Scientist: What is the starting design, and how does it sit?

Colleague: It is a nanobody against the transcriptional activator HlyU from Spiribacter. Which sequences do you have?

Scientist: The target is MIIRFLRSMMGRNGGGNPPAVVAETTYQGYTITATPSEDPGGWRVRGQISTTADGSAQSTTFVRADVYGSQEVAAEMTLAKARRLIDEQGSGLFQSPH

The starting nanobody, numbered sequentially, is DVQLVESGGGLVQPGGSLRLSCAYSGSGLRVYYLDWYRQAPGKERELVAGINAVSSSYADSTNYADSVKGRFTISRDSAKNTVYLQMNSLKPEDTAVYYCNADARRGGIWYDYWGQGTQVTVSS

A model of the two together, with the target as the first chain:
């Protein structure tokens, strides 16, 4: 239990050095994964929005200018910012840039 | 390399009007949504209005805070990479620094960018 919890909090990313998963939620059928990054001055808002709607997996990363002194606060703000991005763009989140 | 520049702030009497502009630029930058926020002294920054910056968006392309609905209008000129906030029927409660914030994609990642702010003062 204790070992599984710590590894779950650090993420289930089977290799490399991806950022740790600190929080995860669902919103309007999207999964939001908070992976704040440690930057000078604190923890930067960073996360992923993903979906399996329409039977195909799609994912995108977002990074914000916001930096907080606490990893947990940065994760909470990551979830909030993701909900706004979903509200603004919907399925357009996954469109190819060009 | 990325810039958002607000302009058009100033001092105005209650009931007056101002038009704010936010010009955005940057190599490889594609702006998808632009918000106006405001922050009054001693208060938290709050969302005022937002507009989809890409014409392929759905029908509901603008958003307004309840406190400004019917008085403020957000619009854009994509040829000039500029978003406007027309503020009519201004009240003392609208006094704040107004910031633009852009949701953009660069290299397949969603970023946001902030302007420096422009002061709006509504006072008799």
């Amino acid at each position: 239990m204790i070992i599984r919890f710590l590894r779950s909090m650090m993420g289930r990313n089977g290799g490399g050095n991806p950022p740790a998963v600190v929080a995860e939620t669902t919103y309007q059928g999207y999964t939001i994964t908070a992976t704040p990054s440690e930057d000078p001055g604190g923890w930067r808002v960073r996360g992923q929005i993903s979906t399996t709607a329409d039977g195909s997996a799609q994912s995108t990363t977002f990074v914000r200018a916001d930096v907080y002194g606490s990893q947990e606060v940065a994760a909470e703000m990551t979830l909030a910012k993701a909900r706004r991005l979903i509200d603004e763009q919907g399925s357009g989140l996954f469109q190819s840039p060009h | 390399d990325v810039q958002l520049v607000e302009s058009g702030g100033g001092l105005v009497q209650p009931g007056g009007s101002l038009r704010l502009s936010c010009a955005y630029s940057g190599s490889g930058l594609r702006v998808y949504y632009l918000d106006w926020y405001r922050q009054a002294p001693g208060k938290e920054r709050e969302l005022v209005a937002g507009i989809n910056a890409v014409s392929s968006s759905y029908a509901d392309s603008t958003n307004y805070a309840d406190s400004v609905k019917g008085r403020f209008t957000i619009s854009r000129d994509s040829a000039k990479n500029t978003v406007y906030l027309q503020m009519n029927s201004l009240k003392p409660e609208d006094t704040a620094v107004y910031y633009c914030n852009a949701d953009a994609r660069r290299g397949g990642i969603w970023y946001d960018y902030w302007g420096q702010g422009t002061q709006v003062t509504v006072s008799s």

Colleague: All structures and outcomes here are model predictions, untested by experiment. In CDR3, Trp110 pairs backbones with the target's strand at Thr61 and Val63 and packs against Phe62, Leu85 and Leu93. The nanobody's Asp103 and Asp35 form salt bridges with the target's Arg64 and Arg84, respectively.

Scientist: What if the nanobody has Val54 to Gly and Asp103 to Leu?

Colleague: It is predicted to bind worse. No reliable pose emerges. Val54 has no stable contact to lose, but leucine cannot keep Asp103's salt bridge to the target's Arg64.

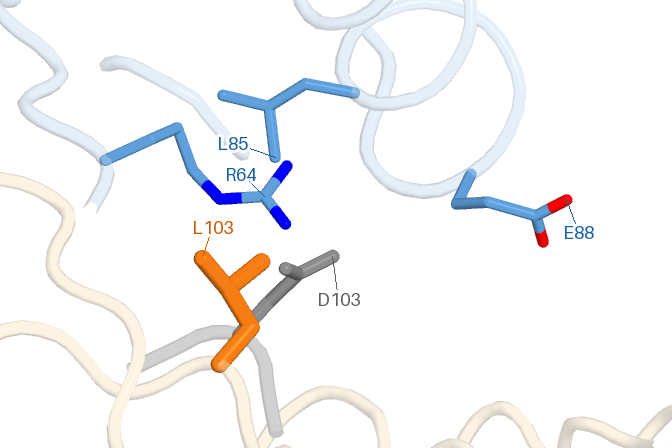
Asp103 to Leu by target Arg64, Leu85 and Glu88, with the old side chain gray, the new orange and the target blue. Here and below, any dashes link polar atoms that lie close in one sampled model; a bond that most other predictions lack is treated as absent in the text.

Scientist: Asp103 to Phe with Trp110 to Tyr?

Colleague: This underperforms in silico. Its placement is uncertain. Losing the charge or shrinking the ring that covers the target's Phe62 and Leu93 could be responsible.

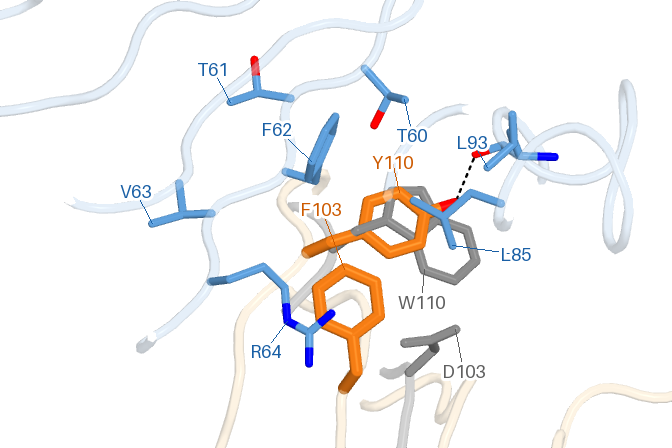
Trp110 to Tyr and Asp103 to Phe by target Phe62, Arg64 and Leu93.

Scientist: Ser57 to Asp and Tyr58 to Arg, in CDR2?

Colleague: The mutant is predicted to bind more tightly and becomes the parent sequence. Neither position touches the target consistently before or after, so contacts don't explain it.

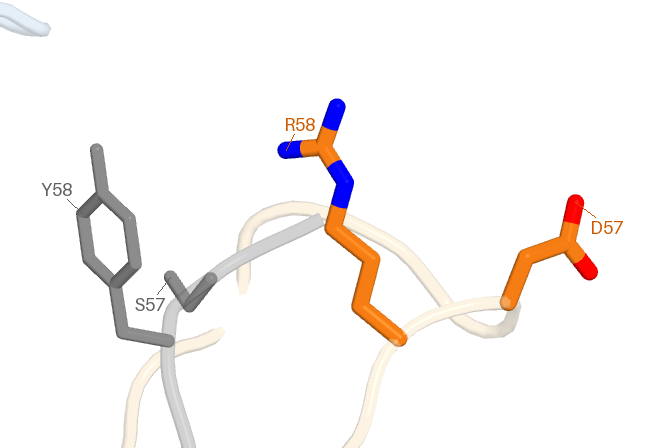
Ser57 to Asp and Tyr58 to Arg, superimposed, with no target residue near enough to draw.

Scientist: Arg105 to Asp with Asp112 to Asn?

Colleague: Predicted binding is much weaker. The pose is unresolved. In the parent sequence, Arg105 hydrogen-bonds to the target's backbone at Leu93 and Gln95, which aspartate is ill suited to do, and Asp112 lies against its positive Arg64.

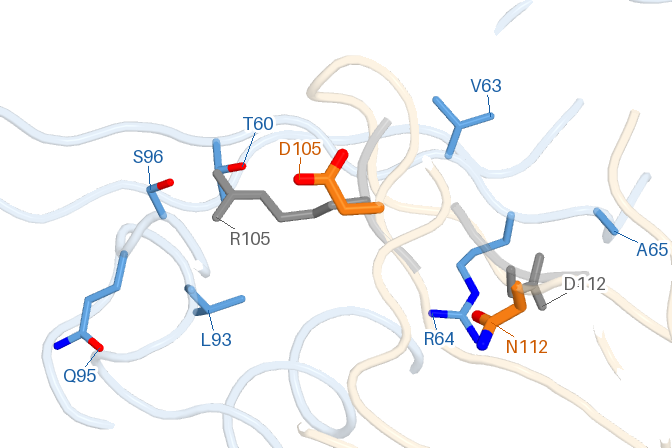
Arg105 to Asp and Asp112 to Asn, overlaid by target Arg64, Leu93 and Gln95.

Scientist: Tyr111 to Arg and Asp112 to Glu?

Colleague: They underperform badly in silico. No dependable pose appears. Arginine may cover the target's hydrophobic Val63 poorly, or glutamate may be too long for Asp112's hydrogen bond to its Ala65 backbone.

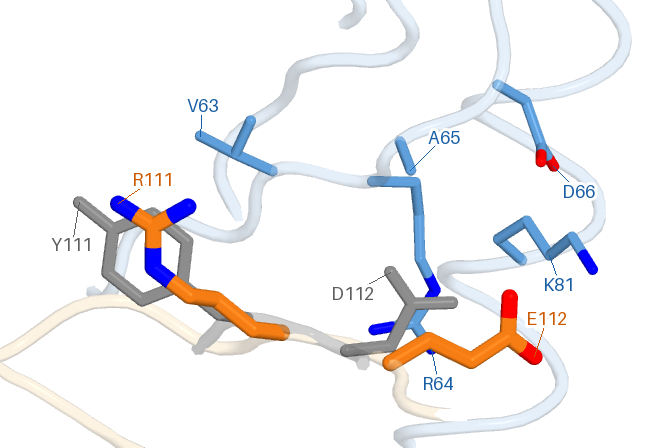
Tyr111 to Arg and Asp112 to Glu by target Val63, Arg64 and Ala65.

Scientist: Tyr33 to Arg with Ala53 to Val?

Colleague: This is predicted to bind far better, and both mutations carry forward. Tyr33 only rests against the target's Glu88, while arginine adds a salt bridge, despite the target's positive Arg84 nearby. That seems the likelier cause, as position 53 makes no lasting contact, but neither mutation is isolated.

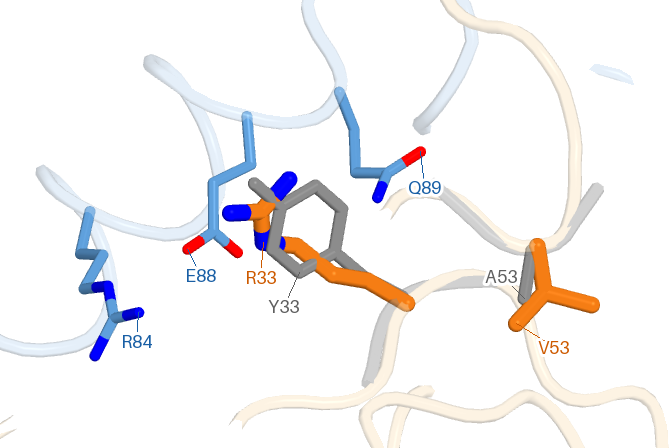
Tyr33 to Arg and Ala53 to Val by target Arg84, Glu88 and Gln89.

Scientist: Arg30 to Ile and Arg33 to Met?

Colleague: The pair is predicted to bind more weakly. Ile30 gains packing on the target's Pro97, and Met33 lies against its Leu85, Glu88 and Gln89. The Glu88 salt bridge is gone, though, and packing apparently cannot compensate.

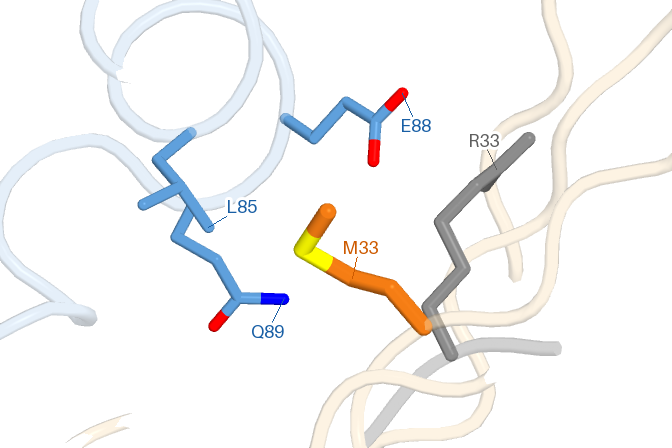
Arg33 to Met by target Leu85, Glu88 and Gln89.

Scientist: Asp103 to Glu with Trp110 to Lys?

Colleague: The mutant falls far behind in silico. Glu103 retains the bridge to the target's Arg64. Lys110 keeps the strand pairing but loses packing on its Thr60, Leu85 and Gln89, suggesting that the broad ring matters.

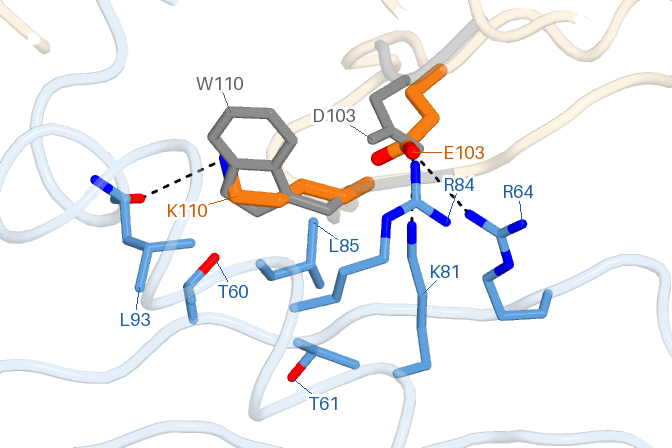
Trp110 to Lys and Asp103 to Glu by target Thr60, Arg64 and Leu85.

Scientist: Arg58 back to Tyr, plus Asp112 to Lys?

Colleague: It is predicted to bind much worse. Its pose is uncertain. In the current parent sequence, Arg58 reaches the target's Gln28, Asp87, Glu88 and Gly90, and Asp112 forms a salt bridge with its Arg64, which would probably repel lysine.

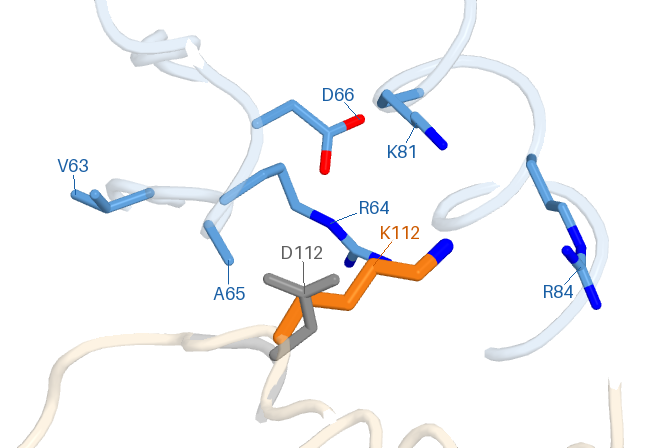
Asp112 to Lys, overlaid by target Arg64, Ala65 and Asp66.

Scientist: Tyr32 to Thr and Asp103 to Ser?

Colleague: These underperform by a wide margin in silico. Position 32 only grazes the target's Gln89 either way, so the likelier cost is serine's loss of the Arg64 salt bridge.

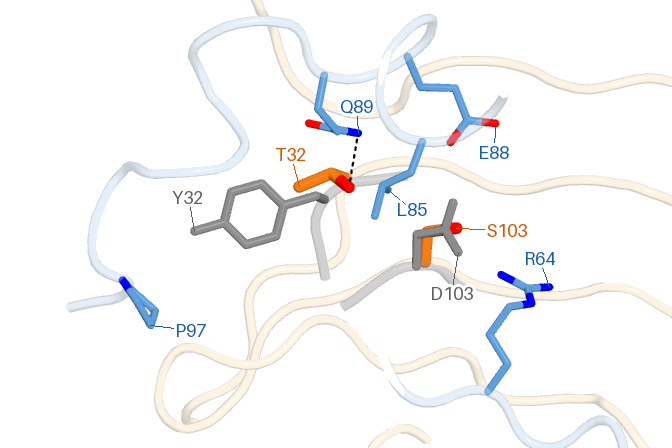
Tyr32 to Thr and Asp103 to Ser by target Arg64, Glu88 and Gln89.

Scientist: Arg30 to Asn with Ser56 to Thr?

Colleague: This outperforms in silico and becomes the parent sequence. Position 30 stays peripheral. Thr56 keeps serine's packing on the target's Gln89 but loses its hydrogen bond to the Glu88 backbone. New hydrogen bonds join the nanobody's Asn101 and Gly108 to the target's Arg64 and Thr60, respectively, so the benefit may be indirect.

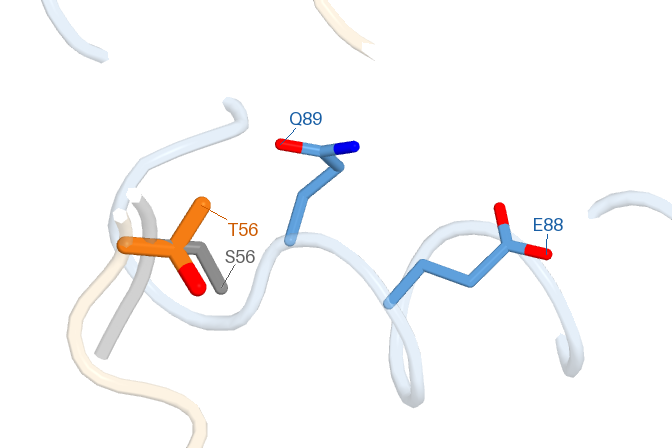
Ser56 to Thr by target Glu88 and Gln89.

Scientist: Val54 to Tyr and Gly108 to Ala?

Colleague: Predicted binding is about unchanged, so the parent sequence stays. Ala108 preserves the backbone bond to the target's Thr60. Tyr54 gains packing on its Pro97, perhaps offset by packing lost at the nanobody's Thr56 and Arg58.

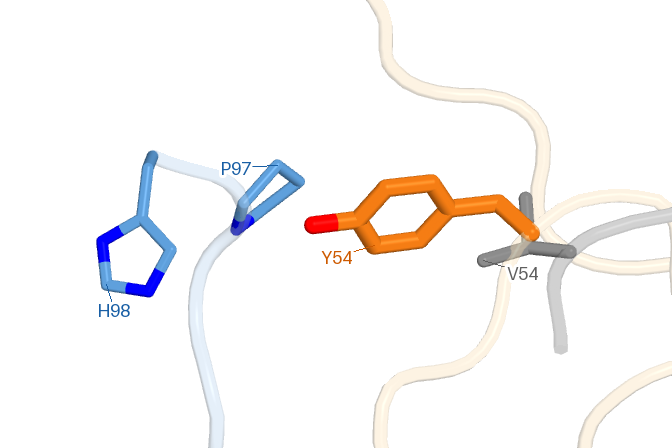
Val54 to Tyr by target Pro97 and His98.

Scientist: Asp35 to Arg with Asp57 to Tyr?

Colleague: The mutant is predicted to bind more weakly. Asp35's salt bridge to the target's Arg84 disappears, as does the hydrogen bond Asp57 now makes to its Ser91. The pose shifts, possibly through repulsion, and the nanobody's Tyr37 also lets go of Arg84.

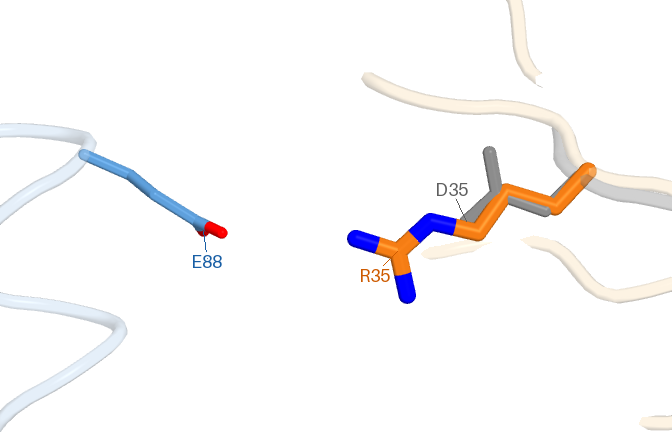
Asp35 to Arg, superimposed by target Glu88.

Scientist: Arg58 to Tyr with Asn101 to Asp?

Colleague: Binding is predicted to be far worse. Tyrosine gives up arginine's hydrogen bond to the target's Ile86 backbone and its packing on Asp87 and Gly90. Despite its complementary charge, Asp101 only brushes the target's Arg64, where asparagine makes a hydrogen bond.

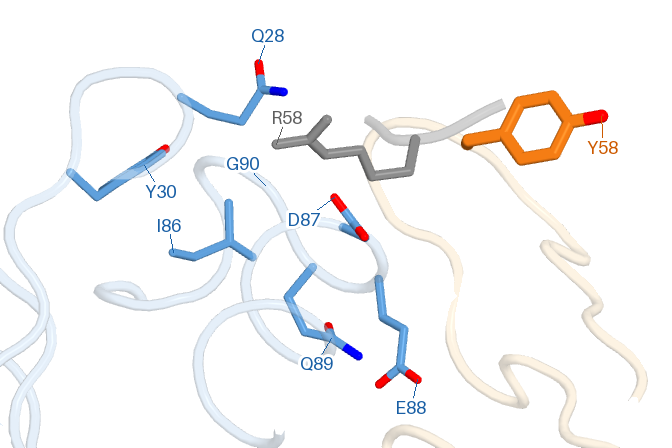
Arg58 to Tyr by target Ile86, Asp87 and Gly90.

Scientist: Asp57 to Met and Ile109 to Leu?

Colleague: They underperform heavily in silico. Leucine still lies against the target's Thr61, but methionine loses the hydrogen bond to its Ser91. The nanobody's Thr56 and Arg58 also shed contacts, so Asp57 may steady that loop.

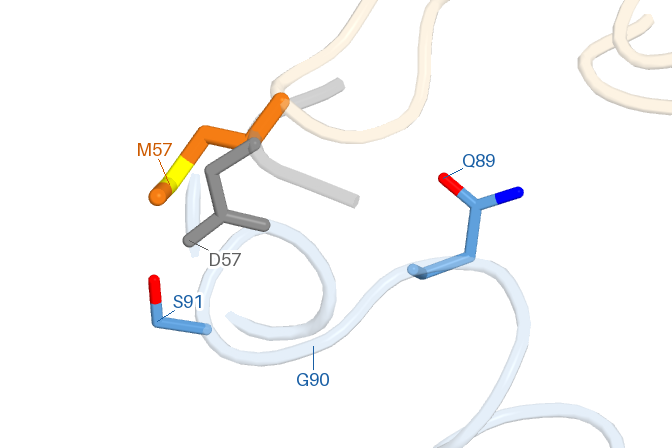
Asp57 to Met by target Gln89, Gly90 and Ser91.

Scientist: Trp110 to Arg with Asp112 to Leu?

Colleague: This is predicted to bind much more weakly. The nanobody moves elsewhere, with Arg110 meeting the target's Glu24 and Leu112 its Val22. Without the ring and the charge, CDR3 apparently no longer suits its site.

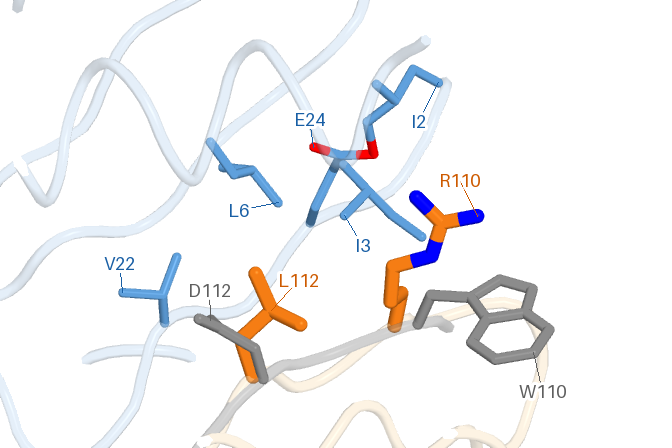
Trp110 to Arg and Asp112 to Leu, superimposed by target Ile3, Val22 and Glu24.

Scientist: Asn52 to Trp and Tyr111 to Trp?

Colleague: The prediction is far worse binding. Trp111 still covers the target's Val63, but Trp52 trades a hydrogen bond to its Glu88 backbone for packing on Glu88 and Gln89. The nanobody's Arg33 and Thr56 lose their packing there, which suggests crowding.

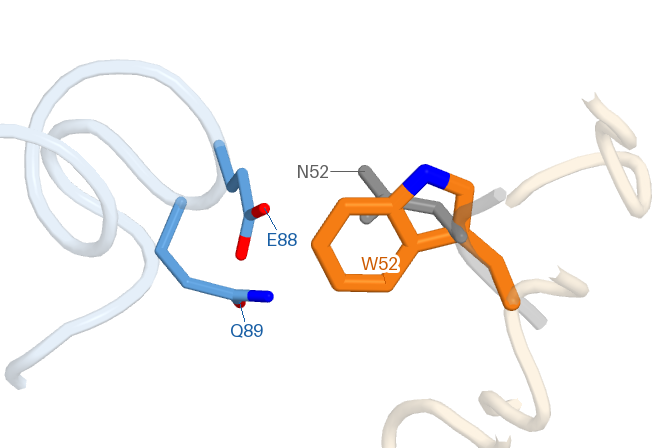
Asn52 to Trp by target Glu88 and Gln89.

Scientist: Which design is best overall?

Colleague: The one with Arg30 to Asn, Tyr33 to Arg, Ala53 to Val, Ser56 to Thr, Ser57 to Asp and Tyr58 to Arg. It is predicted to bind far better than the start, with a confidently modelled interface.

Its sequence is DVQLVESGGGLVQPGGSLRLSCAYSGSGLNVYRLDWYRQAPGKERELVAGINVVSTDRADSTNYADSVKGRFTISRDSAKNTVYLQMNSLKPEDTAVYYCNADARRGGIWYDYWGQGTQVTVSS

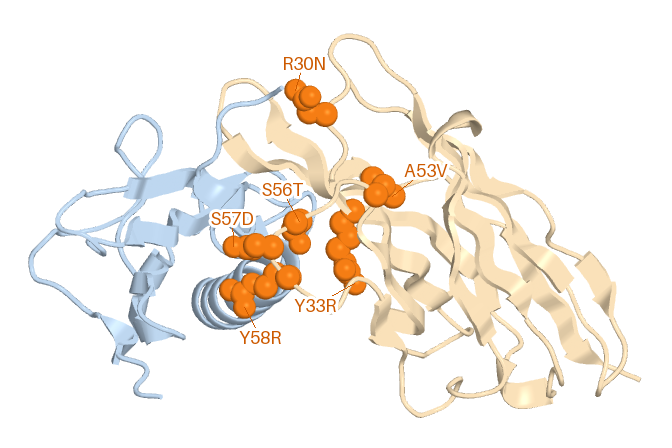
The final complex, with the target pale blue, the nanobody pale orange and mutated side chains as orange spheres.

Scientist: What does this target want from a binder?

Colleague: The mutations come in pairs, so individual roles are inferred. The predictions favor a CDR3 that pairs with the target's strand at Thr61 and Val63, with tryptophan at 110 covering its Phe62 and Leu93. They also favor matched charges: the binder's Asp103 and Asp112 for Arg64, Asp35 for Arg84, and Arg33 for Glu88. Around the target's helix from Ile86 to Ser91, they prefer hydrogen-bonding side chains such as the binder's Asn52, Asp57 and Arg58. They disfavor shrinking Trp110, trading these polar groups for hydrophobic bulk, and pointing positive charges at the target's arginines.